Side-chain replacements in a minibinder against glutaredoxin arsenate reductase

The target is glutaredoxin arsenate reductase from Bacillota, or possibly one domain of it. Its site combines a short run of β-strand with neighbouring loops and a small piece of helix.

Target sequence: MNKPKVAFICVHNSCRSQMAEALAKKFASDVFESYSAGTETKPQINQDAVRLIKAHYGIDMEATQHSKLLTDLPPIEIVIKMGCNVVCPYLPSRYTEDWGLDDPSGKSDAEFLAIIAQIEEKVKNLADRISNKALSI

The binder has 64 residues, with an N-terminal loop followed by two helices.

Starting sequence: QPNEDNEFKILDDDEFEALLKAVRRYVKEQAEANGDAEAWRRLKRYIRRSMKLARKEKAEDEAQ

Modelled complex:
């Protein structure tokens, strides 16, 4: 079965989009292939994200993920924006959606975990929509 | 949040190919206007790969 490719996009691909990729790999890998990218890069993933995702989900993002540019991705079917107003008109997809997430960078752990919880919920909802063919690719 | 308020409209094969052609034209114009900088070369390559895959999938869908 050919799974659609989903890319989670924010400006630097260092925080929200990395966490979305990690959670999607954990909860939705049987439904869609997960990628993330940005219009810019950072040399490392946000360290609060690394710590909290490891502590709460057992995922070591630094072992398997890194910040990358949009053009580093394979061709993508579904684009999910993290709430940044940066839209790359040059990353065409069949479907695009904006999750409207606040940027947790530099915020308290409680604020950070609230964003992580929203990502988990939206990842599971996206997987359900793909599985029941509401997003037919 | 306009995309979240809309129905989940997904581009079919013809619509997606039309989008890719429009994006390819835009990228070509921008590369010419901006001296074909590395960022524009990367985008041209990405769009070429996307066009190749989209045409392959369209051909497979039509064969079903």
């Amino acid at each position: 079965m050919n799974k659609p490719k989903v890319a989670f996009i924010c400006v630097h691909n260092s925080c929200r989009s990395q966490m979305a990729e990690a959670l999607a790999k954990k909860f939705a890998s049987d439904v869609f292939e997960s990628y993330s990218a940005g219009t810019e890069t950072k040399p490392q993933i946000n360290q609060d994200a690394v710590r909290l995702i490891k502590a709460h989900y057992g995922i070591d993002m630094e072992a398997t993920q890194h910040s990358k540019l949009l053009t580093d991705l394979p061709p993508i079917e579904i684009v999910i924006k993290m709430g940044c107003n940066v839209v790359c008109p040059y990353l065409p997809s069949r479907y695009t959606e904006d999750w409207g997430l606040d940027d947790p960078s530099g915020k308290s752990d409680a604020e950070f975990l609230a964003i992580i919880a929203q990502i988990e919920e939206k990842v599971k909802n996206l997987a359900d929509r793909i599985s029941n063919k509401a997003l037919s690719i | 949040q306009p995309n979240e308020d809309n129905e989940f409209k997904i581009l079919d094969d013809d619509e997606f190919e039309a989008l890719l052609k429009a994006v390819r034209r835009y990228v070509k114009e921008q590369a010419e206007a901006n001296g074909d900088a590395e960022a524009w070369r990367r985008l041209k390559r990405y769009i070429r790969r996307s066009m190749k895959l989209a045409r392959k999938e369209k051909a497979e869908d039509e064969a079903q």

All structures and outcomes described here are computed rather than measured, and real binding may differ. Each step makes one or two replacements in the incumbent, the best design up to that point.

Step 1. F8L changes a phenylalanine in the binder's loop that rests against target Y95. Computationally, the variant compares very unfavorably with the incumbent. It has no reliable placement on the target, so new contacts cannot be assigned. Leucine may be a poor substitute for a flat ring lying against a tyrosine.

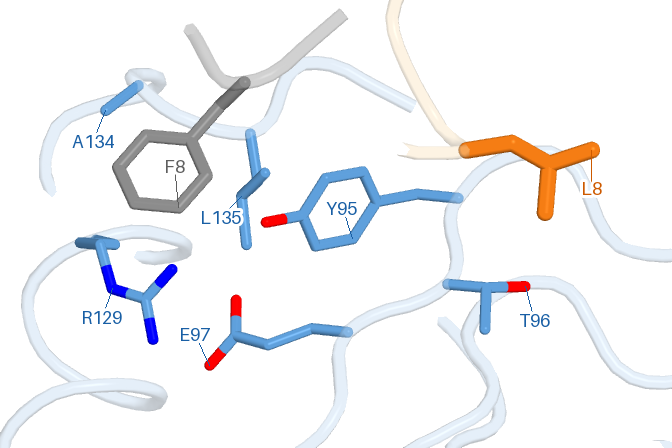
F8L is overlaid on the earlier pose near target Y95 and L135, with the old side chain gray, the new one orange and target residues blue. Throughout, dashed lines are the polar contacts of just the one model drawn; a bond that most other predictions lack is treated as absent in the text.

Step 2. E4F puts an aromatic ring in place of a loop glutamate that has no lasting contact with the target. Predicted binding strength is lower than for the incumbent. The binder's placement is uncertain, leaving no contacts to explain the loss.

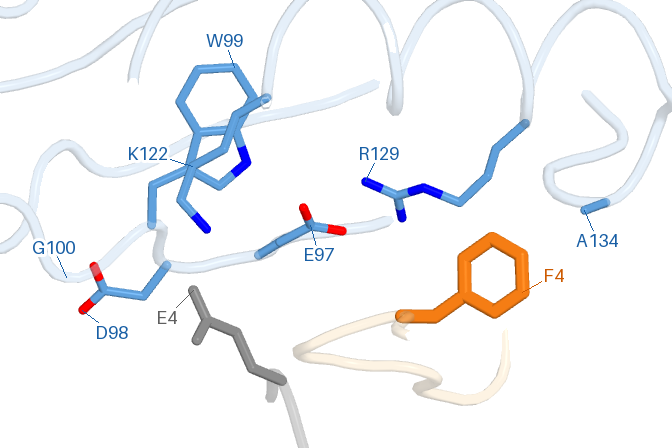
E4F is overlaid on the earlier pose near target E97, D98 and W99.

Step 3. I10V trims one carbon from a loop isoleucine lying against target Y95 and L135. With I10V in place, modelled binding falls sharply. No dependable binding geometry emerges, and valine may be too short to reach both hydrophobic partners.

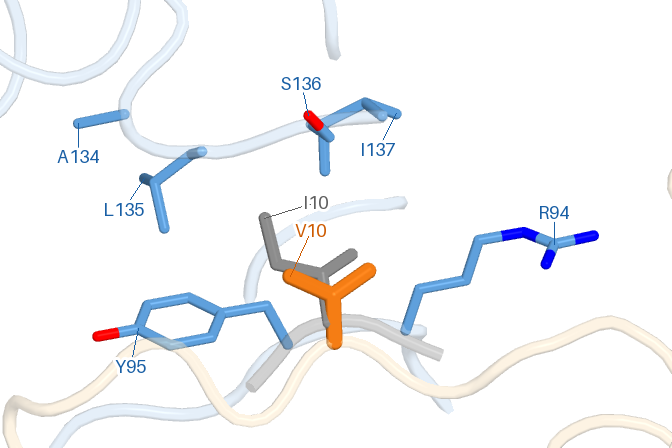
I10V is shown with target R94, Y95 and L135.

Step 4. I10L keeps the size of the same isoleucine, beside target Y95 and L135, but moves its branch point. The expected affinity trails that of the incumbent. The complex is again poorly defined, which suggests that shape matters here as well as hydrophobicity.

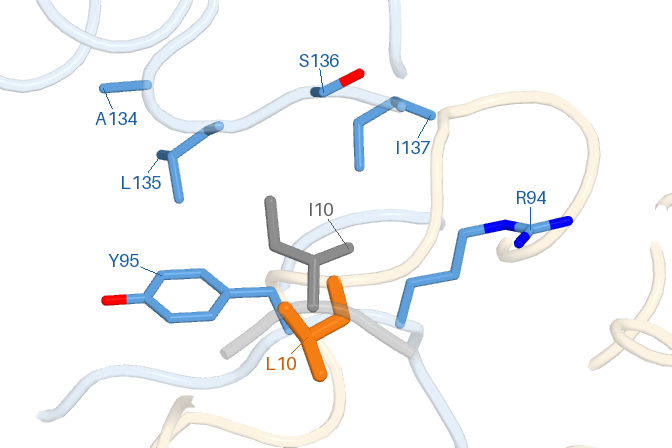
I10L is overlaid on the earlier pose near target Y95 and L135.

Step 5. F8Q exchanges the ring that meets target Y95 for a flexible amide. Computationally, the binder carrying F8Q fares far worse than the incumbent. It settles into no clear orientation, plausibly because glutamine cannot reproduce the aromatic packing.

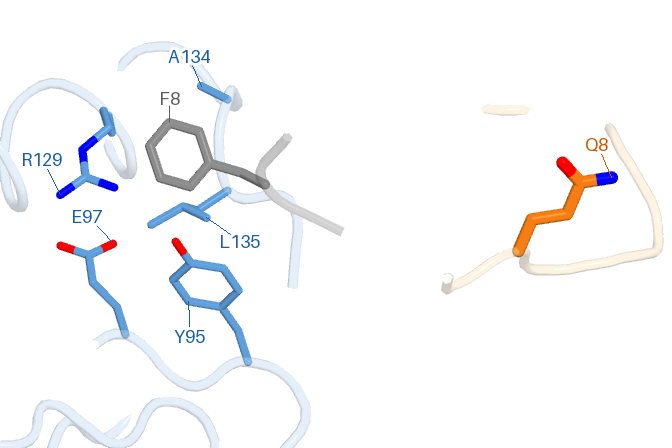
F8Q is overlaid on the earlier pose near target Y95, E97 and L135.

Step 6. F8G removes the side chain touching target Y95 altogether. Predicted binding strength is much higher, and this variant becomes the incumbent. Binder G8 forms a backbone-to-backbone hydrogen bond with T96 in the target's strand. Nearby, binder N6 bonds to the backbone of target S93, and binder E7 gains a salt bridge with target K81, although it also approaches the like-charged target D98. Small and flexible, glycine probably lets the loop lie directly along the strand, whereas leucine and glutamine give up the ring without offering that freedom.

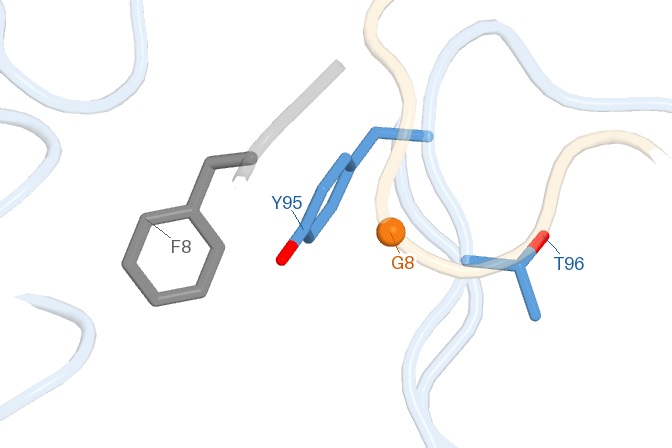
F8G is shown with target Y95 and T96, the old binder overlaid on the new pose.

Step 7. I47R introduces a charge in the second helix, where isoleucine contacts target P92. With I47R in place, computed binding falls steeply. The arginine finds no steady partner. Binder Y46 loses its contact with target T71 and its hydrogen bond to the backbone of target P74, and binder W40 leaves target Y90. A few contacts form elsewhere, but a long, charged side chain seems ill suited to the nonpolar proline ring.

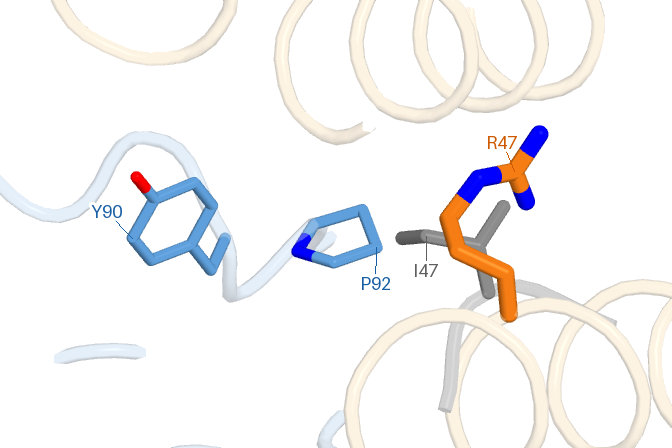
I47R is shown with target Y90 and P92.

Step 8. K9E reverses the charge of a loop lysine that only grazes target R94 and Y95. The predicted affinity roughly equals that of the incumbent, which is retained. Glutamate brushes the same residues just as lightly, so it is probably too peripheral for its charge to matter.

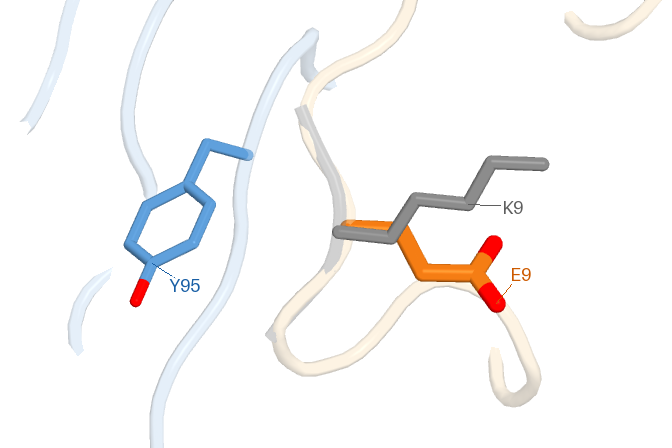
K9E is shown with target Y95.

Step 9. E4F is now made in the G8 background, where the glutamate still lacks a steady partner. Computationally, the variant binds favorably compared with the incumbent and takes its place. Binder F4 lies against target P89 and binder R42 gains a salt bridge with target D72, while binder W40 parts from target Y90. Aromatic rings pack well on proline, and the contrast with step 2 suggests that the benefit depends on how glycine positions the loop.

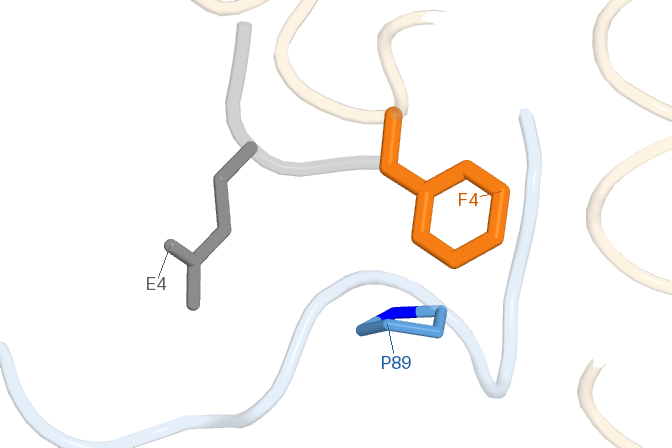
E4F is shown with target P89, the old binder overlaid on the new pose.

Step 10. I10S/D61R alters the isoleucine against target Y95 and L135, along with a second-helix aspartate that makes no regular contact. Predicted binding strength is higher than for the incumbent, and both replacements are carried forward. Binder S10 hydrogen-bonds to the backbone of target S136, while binder R49 loses its bond to the backbone of target L73. Binder R61 sits near target R94, an unpromising pairing of like charges. The serine's bond may help fasten the loop, but neither replacement can be credited alone.

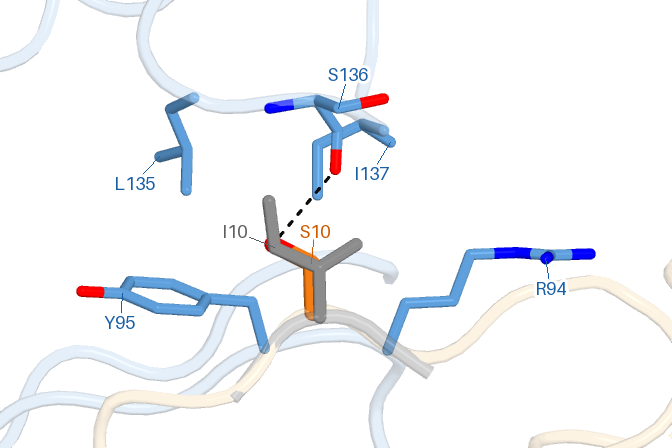
I10S is shown with target Y95, L135 and S136.

Step 11. L43W enlarges a second-helix leucine that now touches target T71. With L43W in place, modelled binding falls far below the incumbent's. The tryptophan lies against target Y90 and bonds to its backbone, and binder V27 also reaches that tyrosine. Binder Y46, however, loses target P75 and its hydrogen bond to the backbone of target I76. The bulky indole may shift the helices at the expense of this anchor.

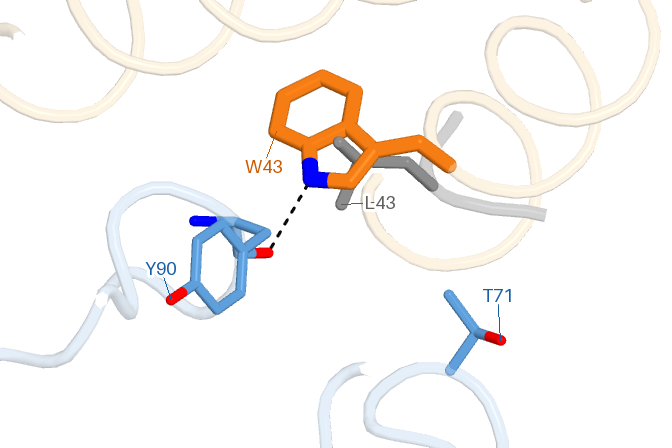
L43W is shown with target T71 and Y90.

Step 12. L43W/L53Q changes two second-helix leucines, which contact target T71 and P75 respectively. The expected affinity trails the incumbent's by a wide margin. Binder Q53 still meets target P75, and the tryptophan engages target Y90 as before. Binder Y46 suffers the same losses, and binder E7 gives up its salt bridge with target K81. Given step 11, the tryptophan is probably enough to account for the decline.

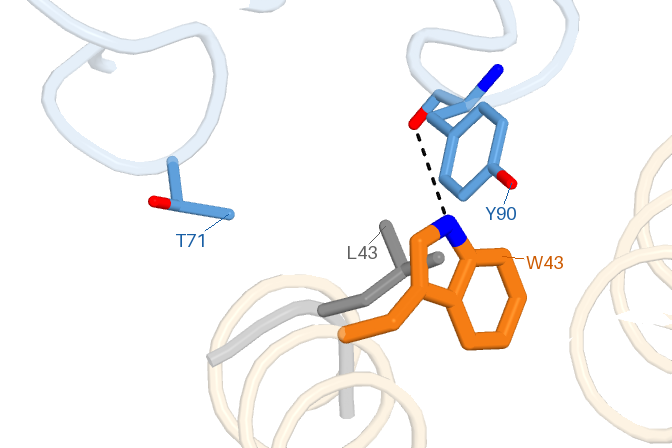
L43W, from the paired replacement, is shown with target T71 and Y90.

Step 13. E57R reverses the charge of a second-helix glutamate lying near the like-charged target E77. Computationally, the variant binds unfavorably compared with the incumbent. The arginine forms a salt bridge with target E77 and touches target N2, but it also approaches target K5, and binder S50 loses contact with target P75. The new repulsion and lost packing may outweigh the ion pair.

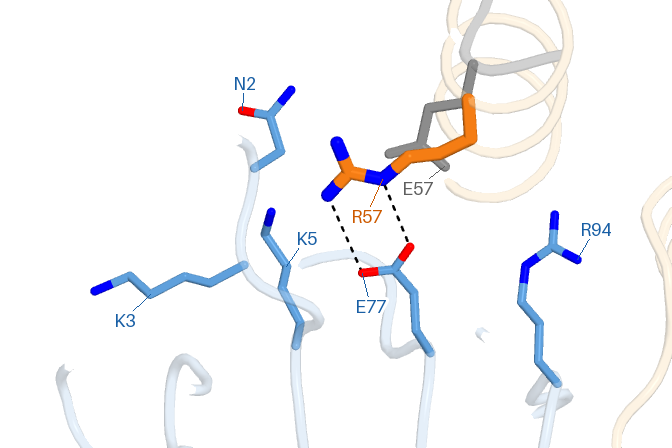
E57R is shown with target N2, K5 and E77.

Step 14. S10F/L19Q replaces the serine bonded to the backbone of target S136 and a first-helix leucine resting on target P92. Predicted binding strength is lower than for the incumbent. Binder F10 trades the hydrogen bond for packing across target R94, Y95, S136 and I137. Binder Q19 stays on target P92 and bonds to the backbone of target S93, while binder E7 leaves target E97. Either the lost serine bond or a polar amide against proline could be responsible.

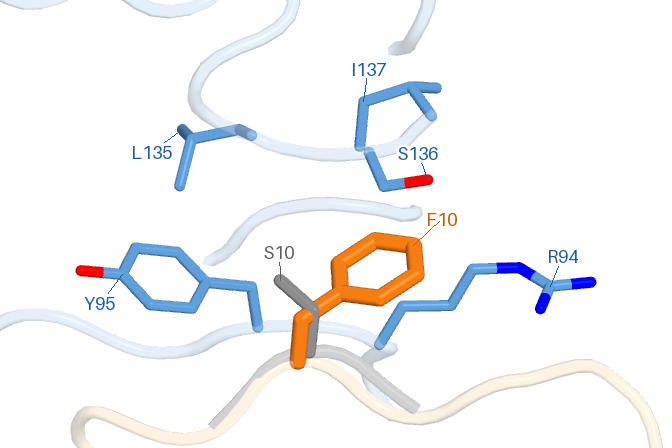
S10F is shown with target R94, Y95, S136 and I137.

Step 15. F16W enlarges a first-helix ring that sits against target S93 and R94. With F16W in place, computed binding falls. Tryptophan keeps both partners and adds target P92, but binder L19, Y46 and S50 lose their respective contacts with target P92, T71 and P75. The larger ring appears to gain its reach by unsettling other packing.

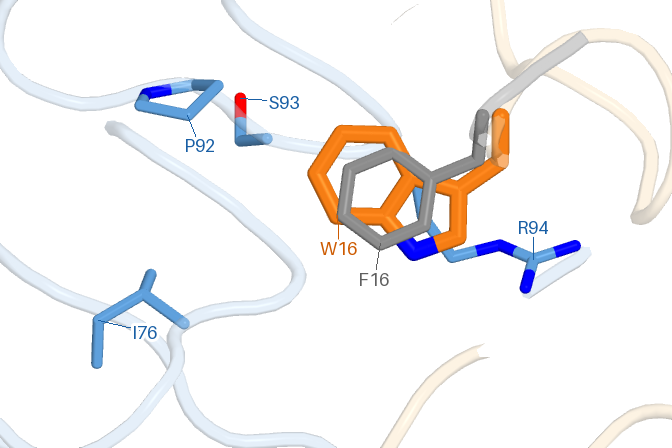
F16W is shown with target P92, S93 and R94.

Step 16. G8L adds a side chain to the glycine whose backbone pairs with target T96. The predicted affinity lags far behind that of the incumbent. No trustworthy arrangement of the complex results, consistent with leucine hindering the loop's close approach to the strand.

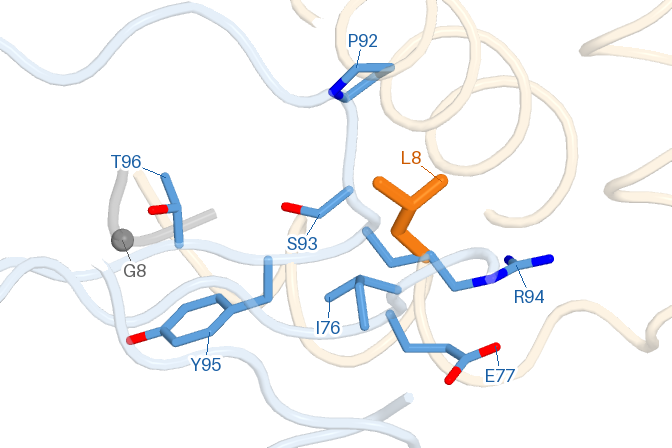
G8L is overlaid on the earlier pose near target R94, Y95 and T96.

Step 17. F16Y/R61Y adds a hydroxyl to the ring against target S93 and R94 and removes the positive charge near target R94. Computationally, the variant compares unfavorably with the incumbent. Binder Y16 keeps the same partners, binder Y61 has no stable one, and binder S50 comes away from target P75. These contacts do not reveal which replacement carries the cost.

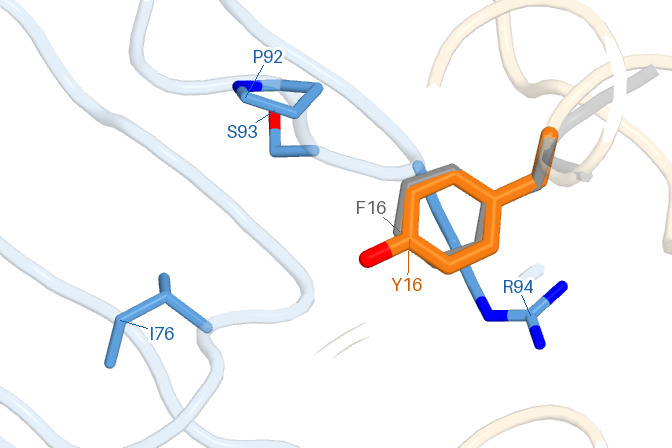
F16Y is shown with target P92, S93 and R94.

Step 18. F4K puts lysine in place of the loop phenylalanine, which in this incumbent no longer holds a steady target contact. Predicted binding strength is lower than for the incumbent. Lysine also finds no partner, while binder N6 loses its bond to the backbone of target R94 and binder E7 leaves target E97. Position 4 may therefore act indirectly, through the conformation of the loop.

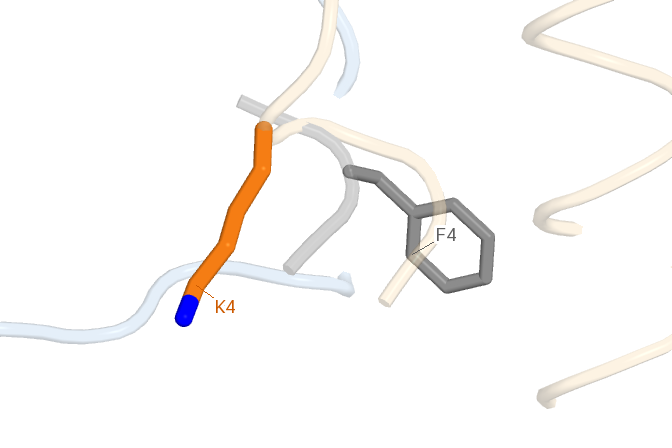
F4K is shown with the old binder overlaid on the new pose and no target residue near enough to draw.

The best design is that of step 10, which carries E4F/F8G/I10S/D61R. It is predicted to bind far better than the start, with a confidently modelled interface.

Final sequence: QPNFDNEGKSLDDDEFEALLKAVRRYVKEQAEANGDAEAWRRLKRYIRRSMKLARKEKAEREAQ

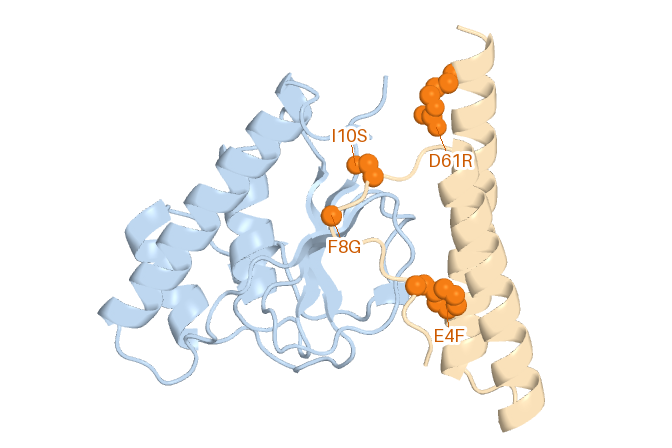
The final complex has the target in pale blue and the binder in pale orange, with orange spheres for the side chains changed by E4F/F8G/I10S/D61R.

For this target, the predictions favor a binder loop that hydrogen-bonds to exposed backbone. Binder N6, G8 and L11 do so along target S93, R94 and T96, supported by salt bridges from binder E7 and D13 to target K81 and R94. Position 8 does best as glycine and poorly as leucine or glutamine. Once glycine is present, phenylalanine is favored at position 4, as is serine at 10 together with arginine at 61, while position 9 accepts either charge.

On the helices, the predictions favor closely fitted, largely nonpolar side chains. Binder F16 covers target S93 and R94, binder L19, L20 and V23 gather on target P92, and binder L43, Y46, S50 and L53 line the target from T71 to I76. They disfavor tryptophan at binder positions 16 and 43 and arginine at 47 and 57. Each of these adds contacts somewhere, but each also loosens the hold of binder Y46 or S50 on that stretch of the target.